The surface covered by the binder, on a NUDIX domain-containing protein from Micrococcales, combined a strand face bearing aromatic residues and arginines with a rim of acidic loops and helices. An 87-residue minibinder lay across it on two helices. None of the designs was made or assayed, so every structure and binding effect described here is a prediction.

Target sequence: MRHRRGARVLLIDARDRVLLARGHDTDQPGRSWWFTIGGGVEPGESDRDAALREVLEETGLRLDPAGLEGPVWTRSAIFDFYRERCRQDEVFYLARLGDQHTSRPLTRDGWTEIEHDVVDEMRWFTLPELRTVTIEVFPAGLADLLEPLLDGWDGRTRHLGEATE

Starting binder: MTLSEVMEMMEILLKILDKVDEAMREIKSELRELERDGDGNSARAKRLRRILRRVRRANRTADFQLQGALYEYRRLKREERRDRDDR

The first round placed lysine at the binder's Arg60, which formed salt bridges with target Glu57 and Glu115, and proline at Arg74, which lay near the like charge of target Arg75. The pair was predicted to be neutral and was not kept. Lys60 paired with target Glu54 and Glu58 instead, while Pro74 made no lasting contact. In so acidic a patch, either cation could apparently find partners.

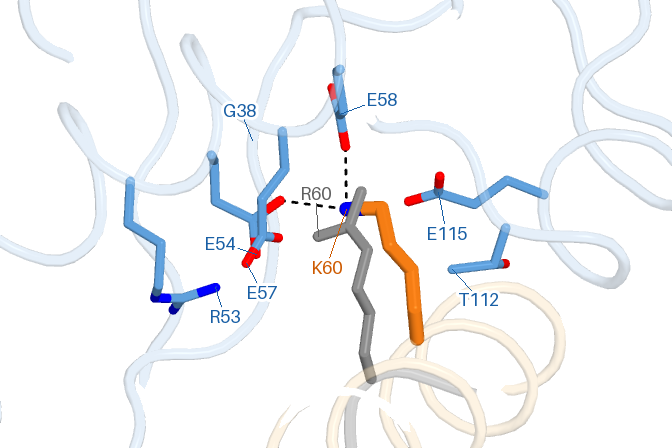
Lysine in place of Arg60 near target Glu54, Glu57, Glu58 and Glu115, with the old side chain gray, the new one orange and target residues blue. In every panel, a dashed line is a polar contact in that particular model; the description keeps to bonds found in a majority of the models.

Next came histidine in place of Asn59, a second-helix residue that only grazed target Glu42. This variant was expected to be a stronger binder and became the working design. His59 rested against Glu42, and the ring's broader surface probably helped, even though the binder's Asp63 lost a salt bridge to target Arg4.

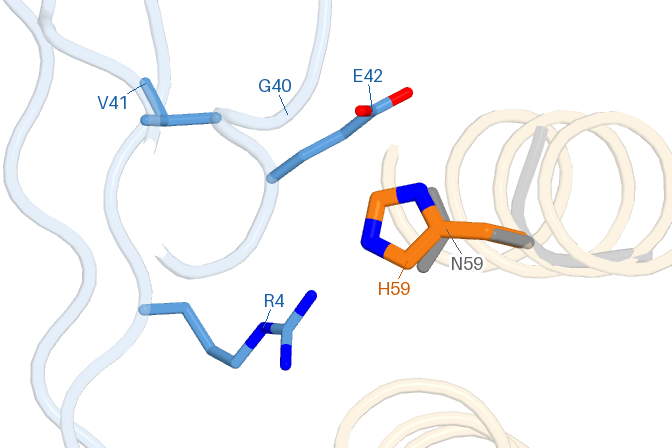
Histidine in place of Asn59, with target Arg4, Gly40, Val41 and Glu42.

Glutamine then replaced Met1, which brushed target Asp27 and Gln28, and leucine replaced Asp63, which hydrogen-bonded to the backbone of target Gly40. Together they were predicted to diminish binding and were dropped. Gln1 hydrogen-bonded to Gln28 and Leu63 leaned on target Gly39, but the binder shifted and His59 left Glu42. Leucine cannot form a side-chain hydrogen bond, so position 63 was the likelier cause.

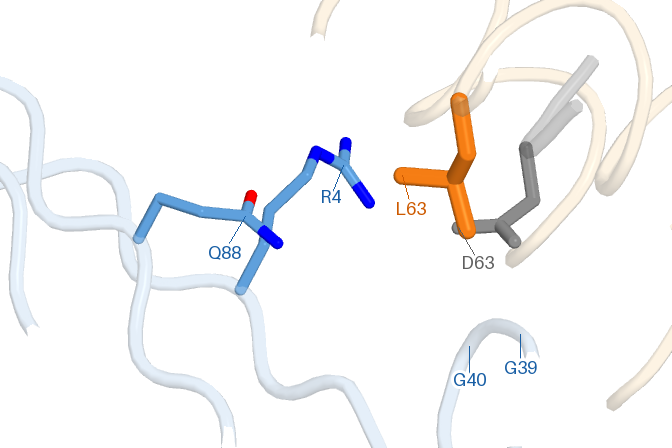
Leucine in place of Asp63, with target Arg4, Gly39, Gly40 and Gln88.

The fourth round put glycine in place of Met24, glutamine in place of both Arg56 and Arg75, and proline in place of Gly68. On the target, Met24 had covered Glu42 and Pro43, Arg56 had paired with Glu42, Arg75 had lain against Arg31, and Gly68 had skimmed Trp33. The set was predicted to be severely damaging and was discarded. No reliable binding arrangement emerged. Glycine and proline both destabilize helices, a plausible explanation, though no single replacement could be blamed.

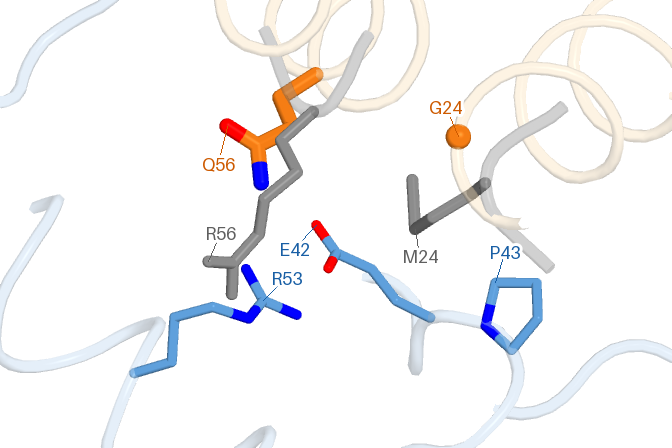
Glutamine in place of Arg56 and glycine in place of Met24, with target Glu42, Pro43 and Arg53.

Leucine in place of Met1 altered the binder's tip, at the fringe of target Asp27 and Gln28. It was predicted to be tolerated without gain, and methionine stayed. Leu1 made equally scant contact, suggesting that little depended on this side chain.

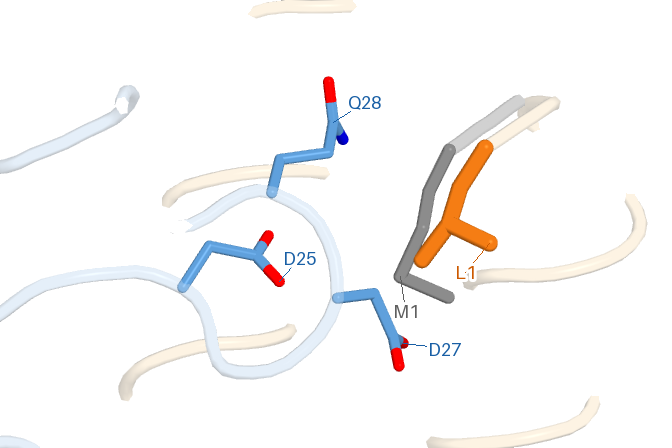
Leucine in place of Met1, with target Asp25, Asp27 and Gln28.

The sixth round introduced methionine for Leu17, glutamine for both Met24 and Arg25, and phenylalanine for Glu72. Leu17 had lain against target Arg4, Met24 against Glu42 and Pro43, and Arg25 against Pro43, while Glu72 had a salt bridge to target Arg31. The result was expected to be a much weaker binder and was set aside. Met17 still met Arg4, both glutamines met Pro43, and Phe72 lay on target Asp25 and Arg31. However, binder positions 24, 28 and 59 all lost hold of Glu42, which may have accounted for much of the decline.

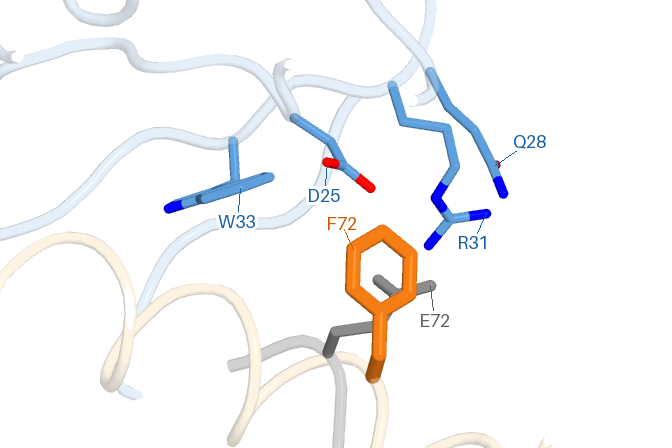
Phenylalanine in place of Glu72, with target Asp25, Gln28, Arg31 and Trp33.

Alanine was tried in place of Glu11, a first-helix residue resting on target Phe81. The predicted effect was neutral, and the working design stood. Ala11 touched both Phe81 and target Tyr82, so the carboxylate seemed dispensable.

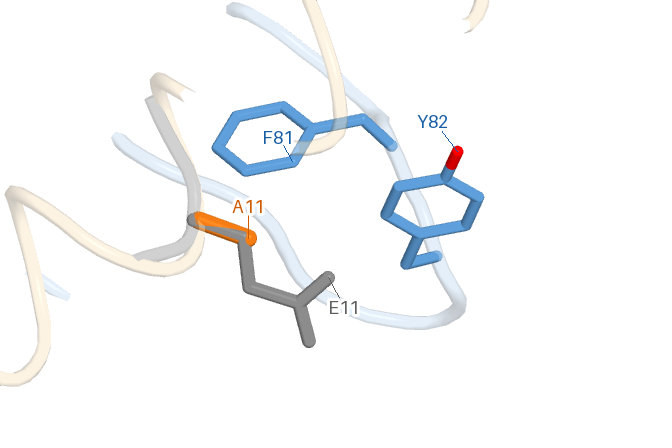
Alanine in place of Glu11, with target Phe81 and Tyr82.

Another round combined tryptophan in place of Leu17, next to target Arg4, with glutamine in place of Arg56, the salt-bridge partner of target Glu42. Binding was predicted to be about unchanged, and neither was retained. Trp17 stayed on Arg4 and Gln56 hydrogen-bonded to Glu42, apparently an adequate substitute for the charge pair. Elsewhere, contacts gained around target Arg2 and Arg4 may have offset first-helix packing lost on Phe79 and Phe81.

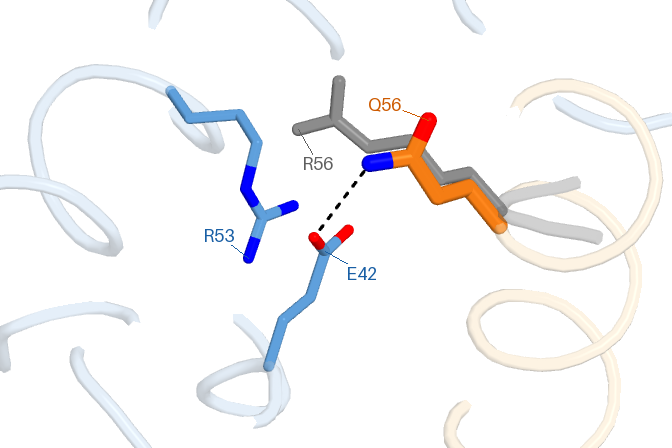
Glutamine in place of Arg56, with target Glu42 and Arg53.

Asparagine then took the place of Arg81, which paired with the target's terminal Glu165. This was predicted to be tolerated, though it was not adopted. Asn81 scarcely reached Glu165, implying that this peripheral salt bridge was worth little.

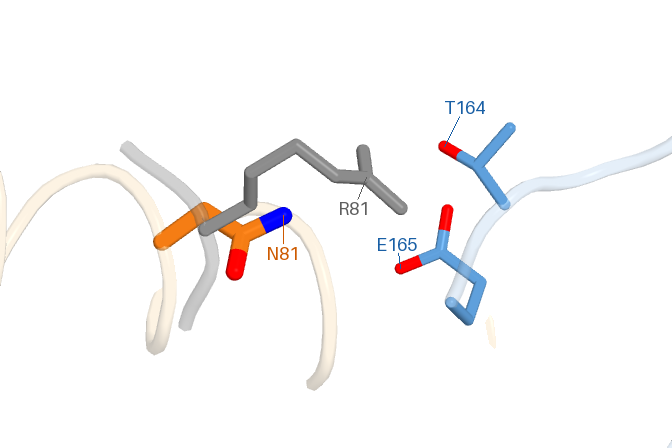
Asparagine in place of Arg81, with target Thr164 and Glu165.

The tenth round set glutamate in place of Leu17, against target Arg4. The variant was expected to be neither a stronger nor a weaker binder, and leucine remained. Glu17 and the binder's Asp63 gained salt bridges to Arg4 while its Asp21 lost one, so the acids probably just traded a shared partner.

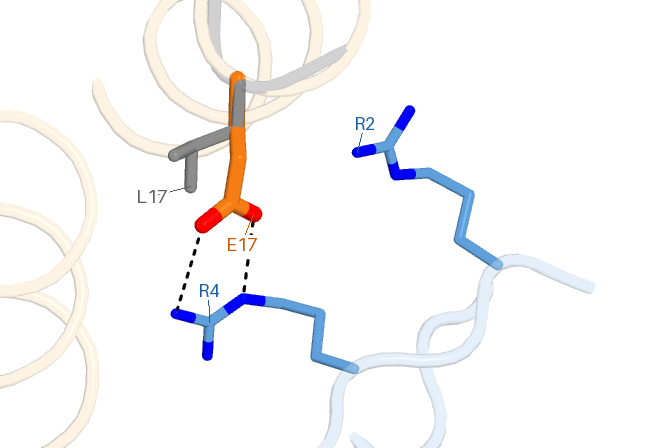
Glutamate in place of Leu17, with target Arg2 and Arg4.

Arginine next replaced Tyr71, which sat on target Trp33, Phe35 and Phe138, and lysine replaced Glu72, which paired with target Arg31. The combination was predicted to boost binding and became the working design. Arg71 kept all three aromatic contacts despite the nearby positive charge of target Arg8, and Lys72 formed salt bridges with target Asp25 and Asp27. Arginine's flat guanidinium group suits aromatic rings and lysine complements an acidic loop, so either may have contributed. The binder's His59 also gained a hydrogen bond to target Arg4.

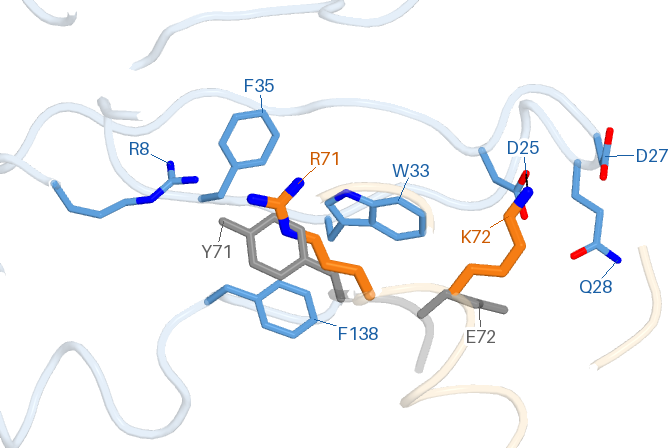
Arginine in place of Tyr71 and lysine in place of Glu72, with target Arg8, Asp25, Asp27, Trp33, Phe35 and Phe138.

Tyrosine was then put in place of Asp63, the hydrogen-bond partner of the target's Gly40 backbone. This lone replacement was predicted to be strongly deleterious and was rejected. The binder no longer had a credible placement. Taken with the leucine variant, this suggested a tight site that needed a small polar group against the backbone.

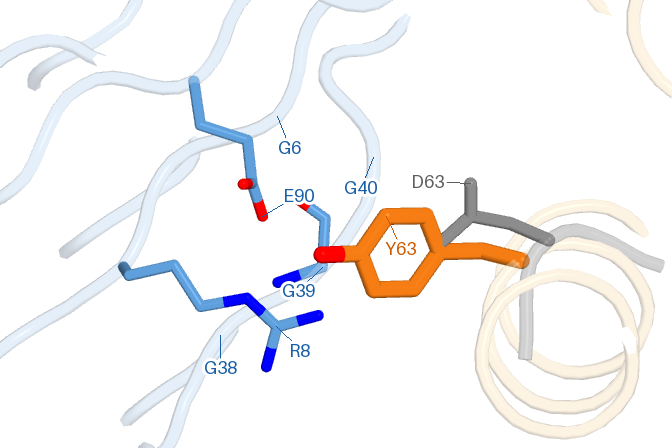
Tyrosine in place of Asp63, laid onto the earlier design's pose, with target Arg8, Gly38, Gly39, Gly40 and Glu90.

The thirteenth round brought tryptophan for Ser4, leucine for Gln67, arginine for Lys77 and lysine for Arg78. Ser4 and Gln67 had hydrogen-bonded to target Tyr82 and Gln88 respectively, Lys77 had grazed target Glu165, and Arg78 had paired with target Glu136. These were predicted to diminish binding and were not carried forward. Trp4 lay against Tyr82, but Leu67 hardly met the target, Arg77 remained marginal and Lys78 had no stable partner. The loss of three polar links probably outweighed the new packing.

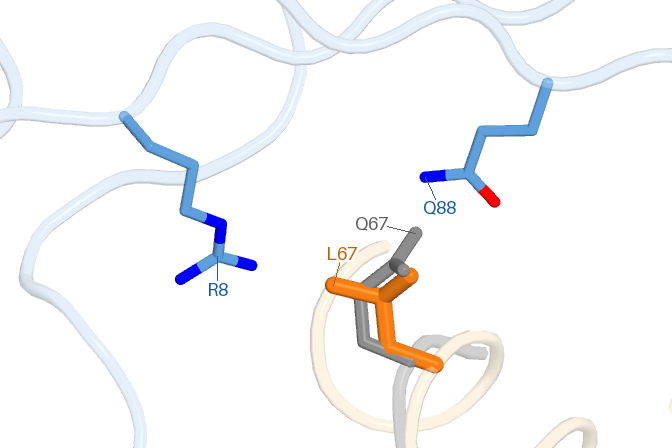
Leucine in place of Gln67, with target Arg8 and Gln88.

In the following round, proline replaced Ala43, lysine replaced both Arg56 and Arg60, and phenylalanine replaced Leu70. Ala43 had no regular target contact, Arg56 paired with target Glu42, Arg60 with target Glu54, Glu57 and Glu115, and Leu70 rested on target Phe79. The set was predicted to be advantageous and became the working design. Pro43 stayed clear of the target, Lys56 kept its salt bridge, Lys60 added one to target Glu58, and Phe70 spanned Phe79 and target Gln88. Fuller packing and charge pairing may both have helped, although Lys60 had brought no gain alongside Pro74 earlier.

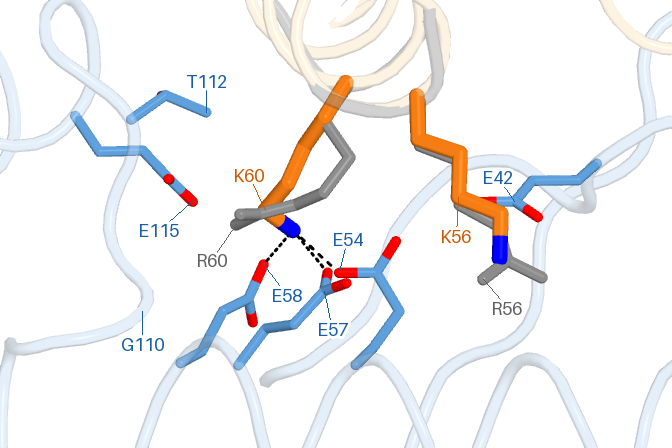
Lysines in place of Arg56 and Arg60, with target Glu42, Glu54, Glu57, Glu58 and Glu115.

The first helix then received glutamine for Met7, lysine for Glu11, isoleucine for Val20 and asparagine for Lys28. Met7 had touched target Phe81 and Tyr82, Glu11 had touched Phe81 near target Glu84, Val20 had no consistent partner, and Lys28 had bonded to target Glu42 and the Pro43 backbone. The net effect was predicted to be neutral, and none was kept. Gln7 and Lys11 still met Phe81, Ile20 remained out of contact, and Asn28 lost both bonds. A hydrogen bond from Gln7 to the target's Asp80 backbone, and the removal of repulsion from Glu84, perhaps compensated.

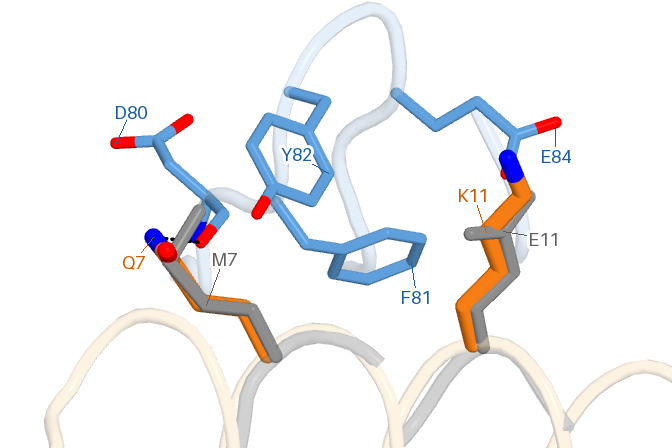
Glutamine in place of Met7 and lysine in place of Glu11, with target Asp80, Phe81, Tyr82 and Glu84.

Glutamate in place of Met7, which lay on target Phe81 and Tyr82, was paired with glutamine in place of Glu79, a salt-bridge partner of target Arg31. Both together were predicted to be tolerated, leaving the working design unchanged. Glu7 kept only Phe81 and Gln79 lost steady contact, which suggested that the forfeited interactions were minor.

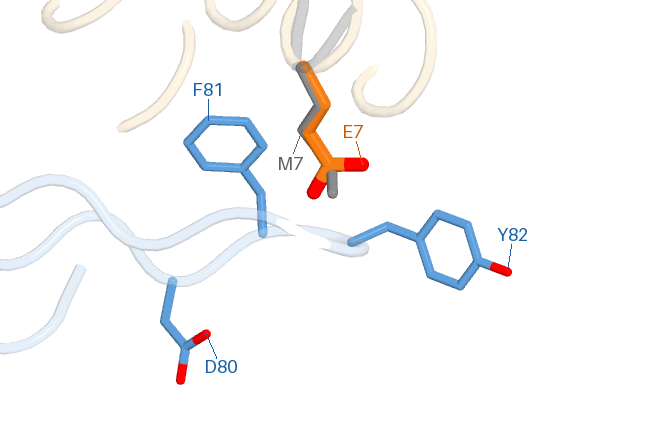
Glutamate in place of Met7, with target Asp80, Phe81 and Tyr82.

The best design overall was that of the fourteenth round, carrying Pro43, Lys56, His59, Lys60, Phe70, Arg71 and Lys72. It was expected to be a much stronger binder than the starting design, and its interface was modelled with confidence.

Final binder: MTLSEVMEMMEILLKILDKVDEAMREIKSELRELERDGDGNSPRAKRLRRILRRVKRAHKTADFQLQGAFRKYRRLKREERRDRDDR

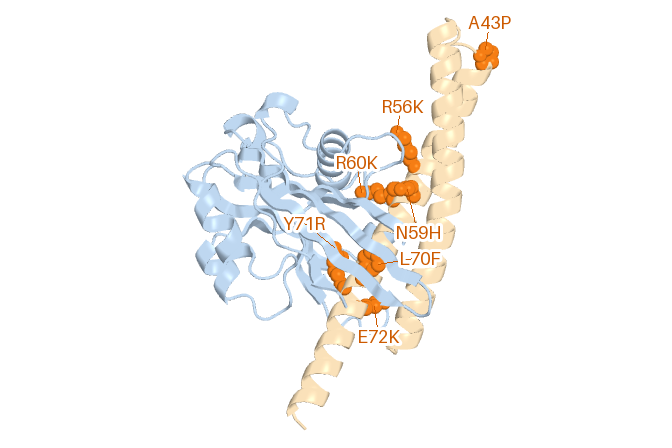
The whole final complex, with the target pale blue, the binder pale orange and the side chains that differ from the start as orange spheres.

The predictions favored an interface carried largely by the binder's second helix: histidine at 59 against target Glu42, a cation at 60 among the glutamates, and a small hydrogen-bonding aspartate at 63 against target Gly40. The best design also kept Phe64 in a hydrophobic patch around target Phe35 and Ile114, and Gln67 bonded to target Gln88. Combined replacements favored phenylalanine at 70 on target Phe79, arginine at 71 on the aromatic cluster, and lysine at 72 facing target Asp25 and Asp27. On the first helix, Met24 appeared worth preserving, whereas binder positions 7, 11 and 17 accepted varied side chains. The predictions argued most clearly against bulk at 63 and, less certainly, against helix-breaking residues at 24 and 68, loosening several contacts with target Glu42 at once, or giving up the polar links at 4, 67 and 78 together.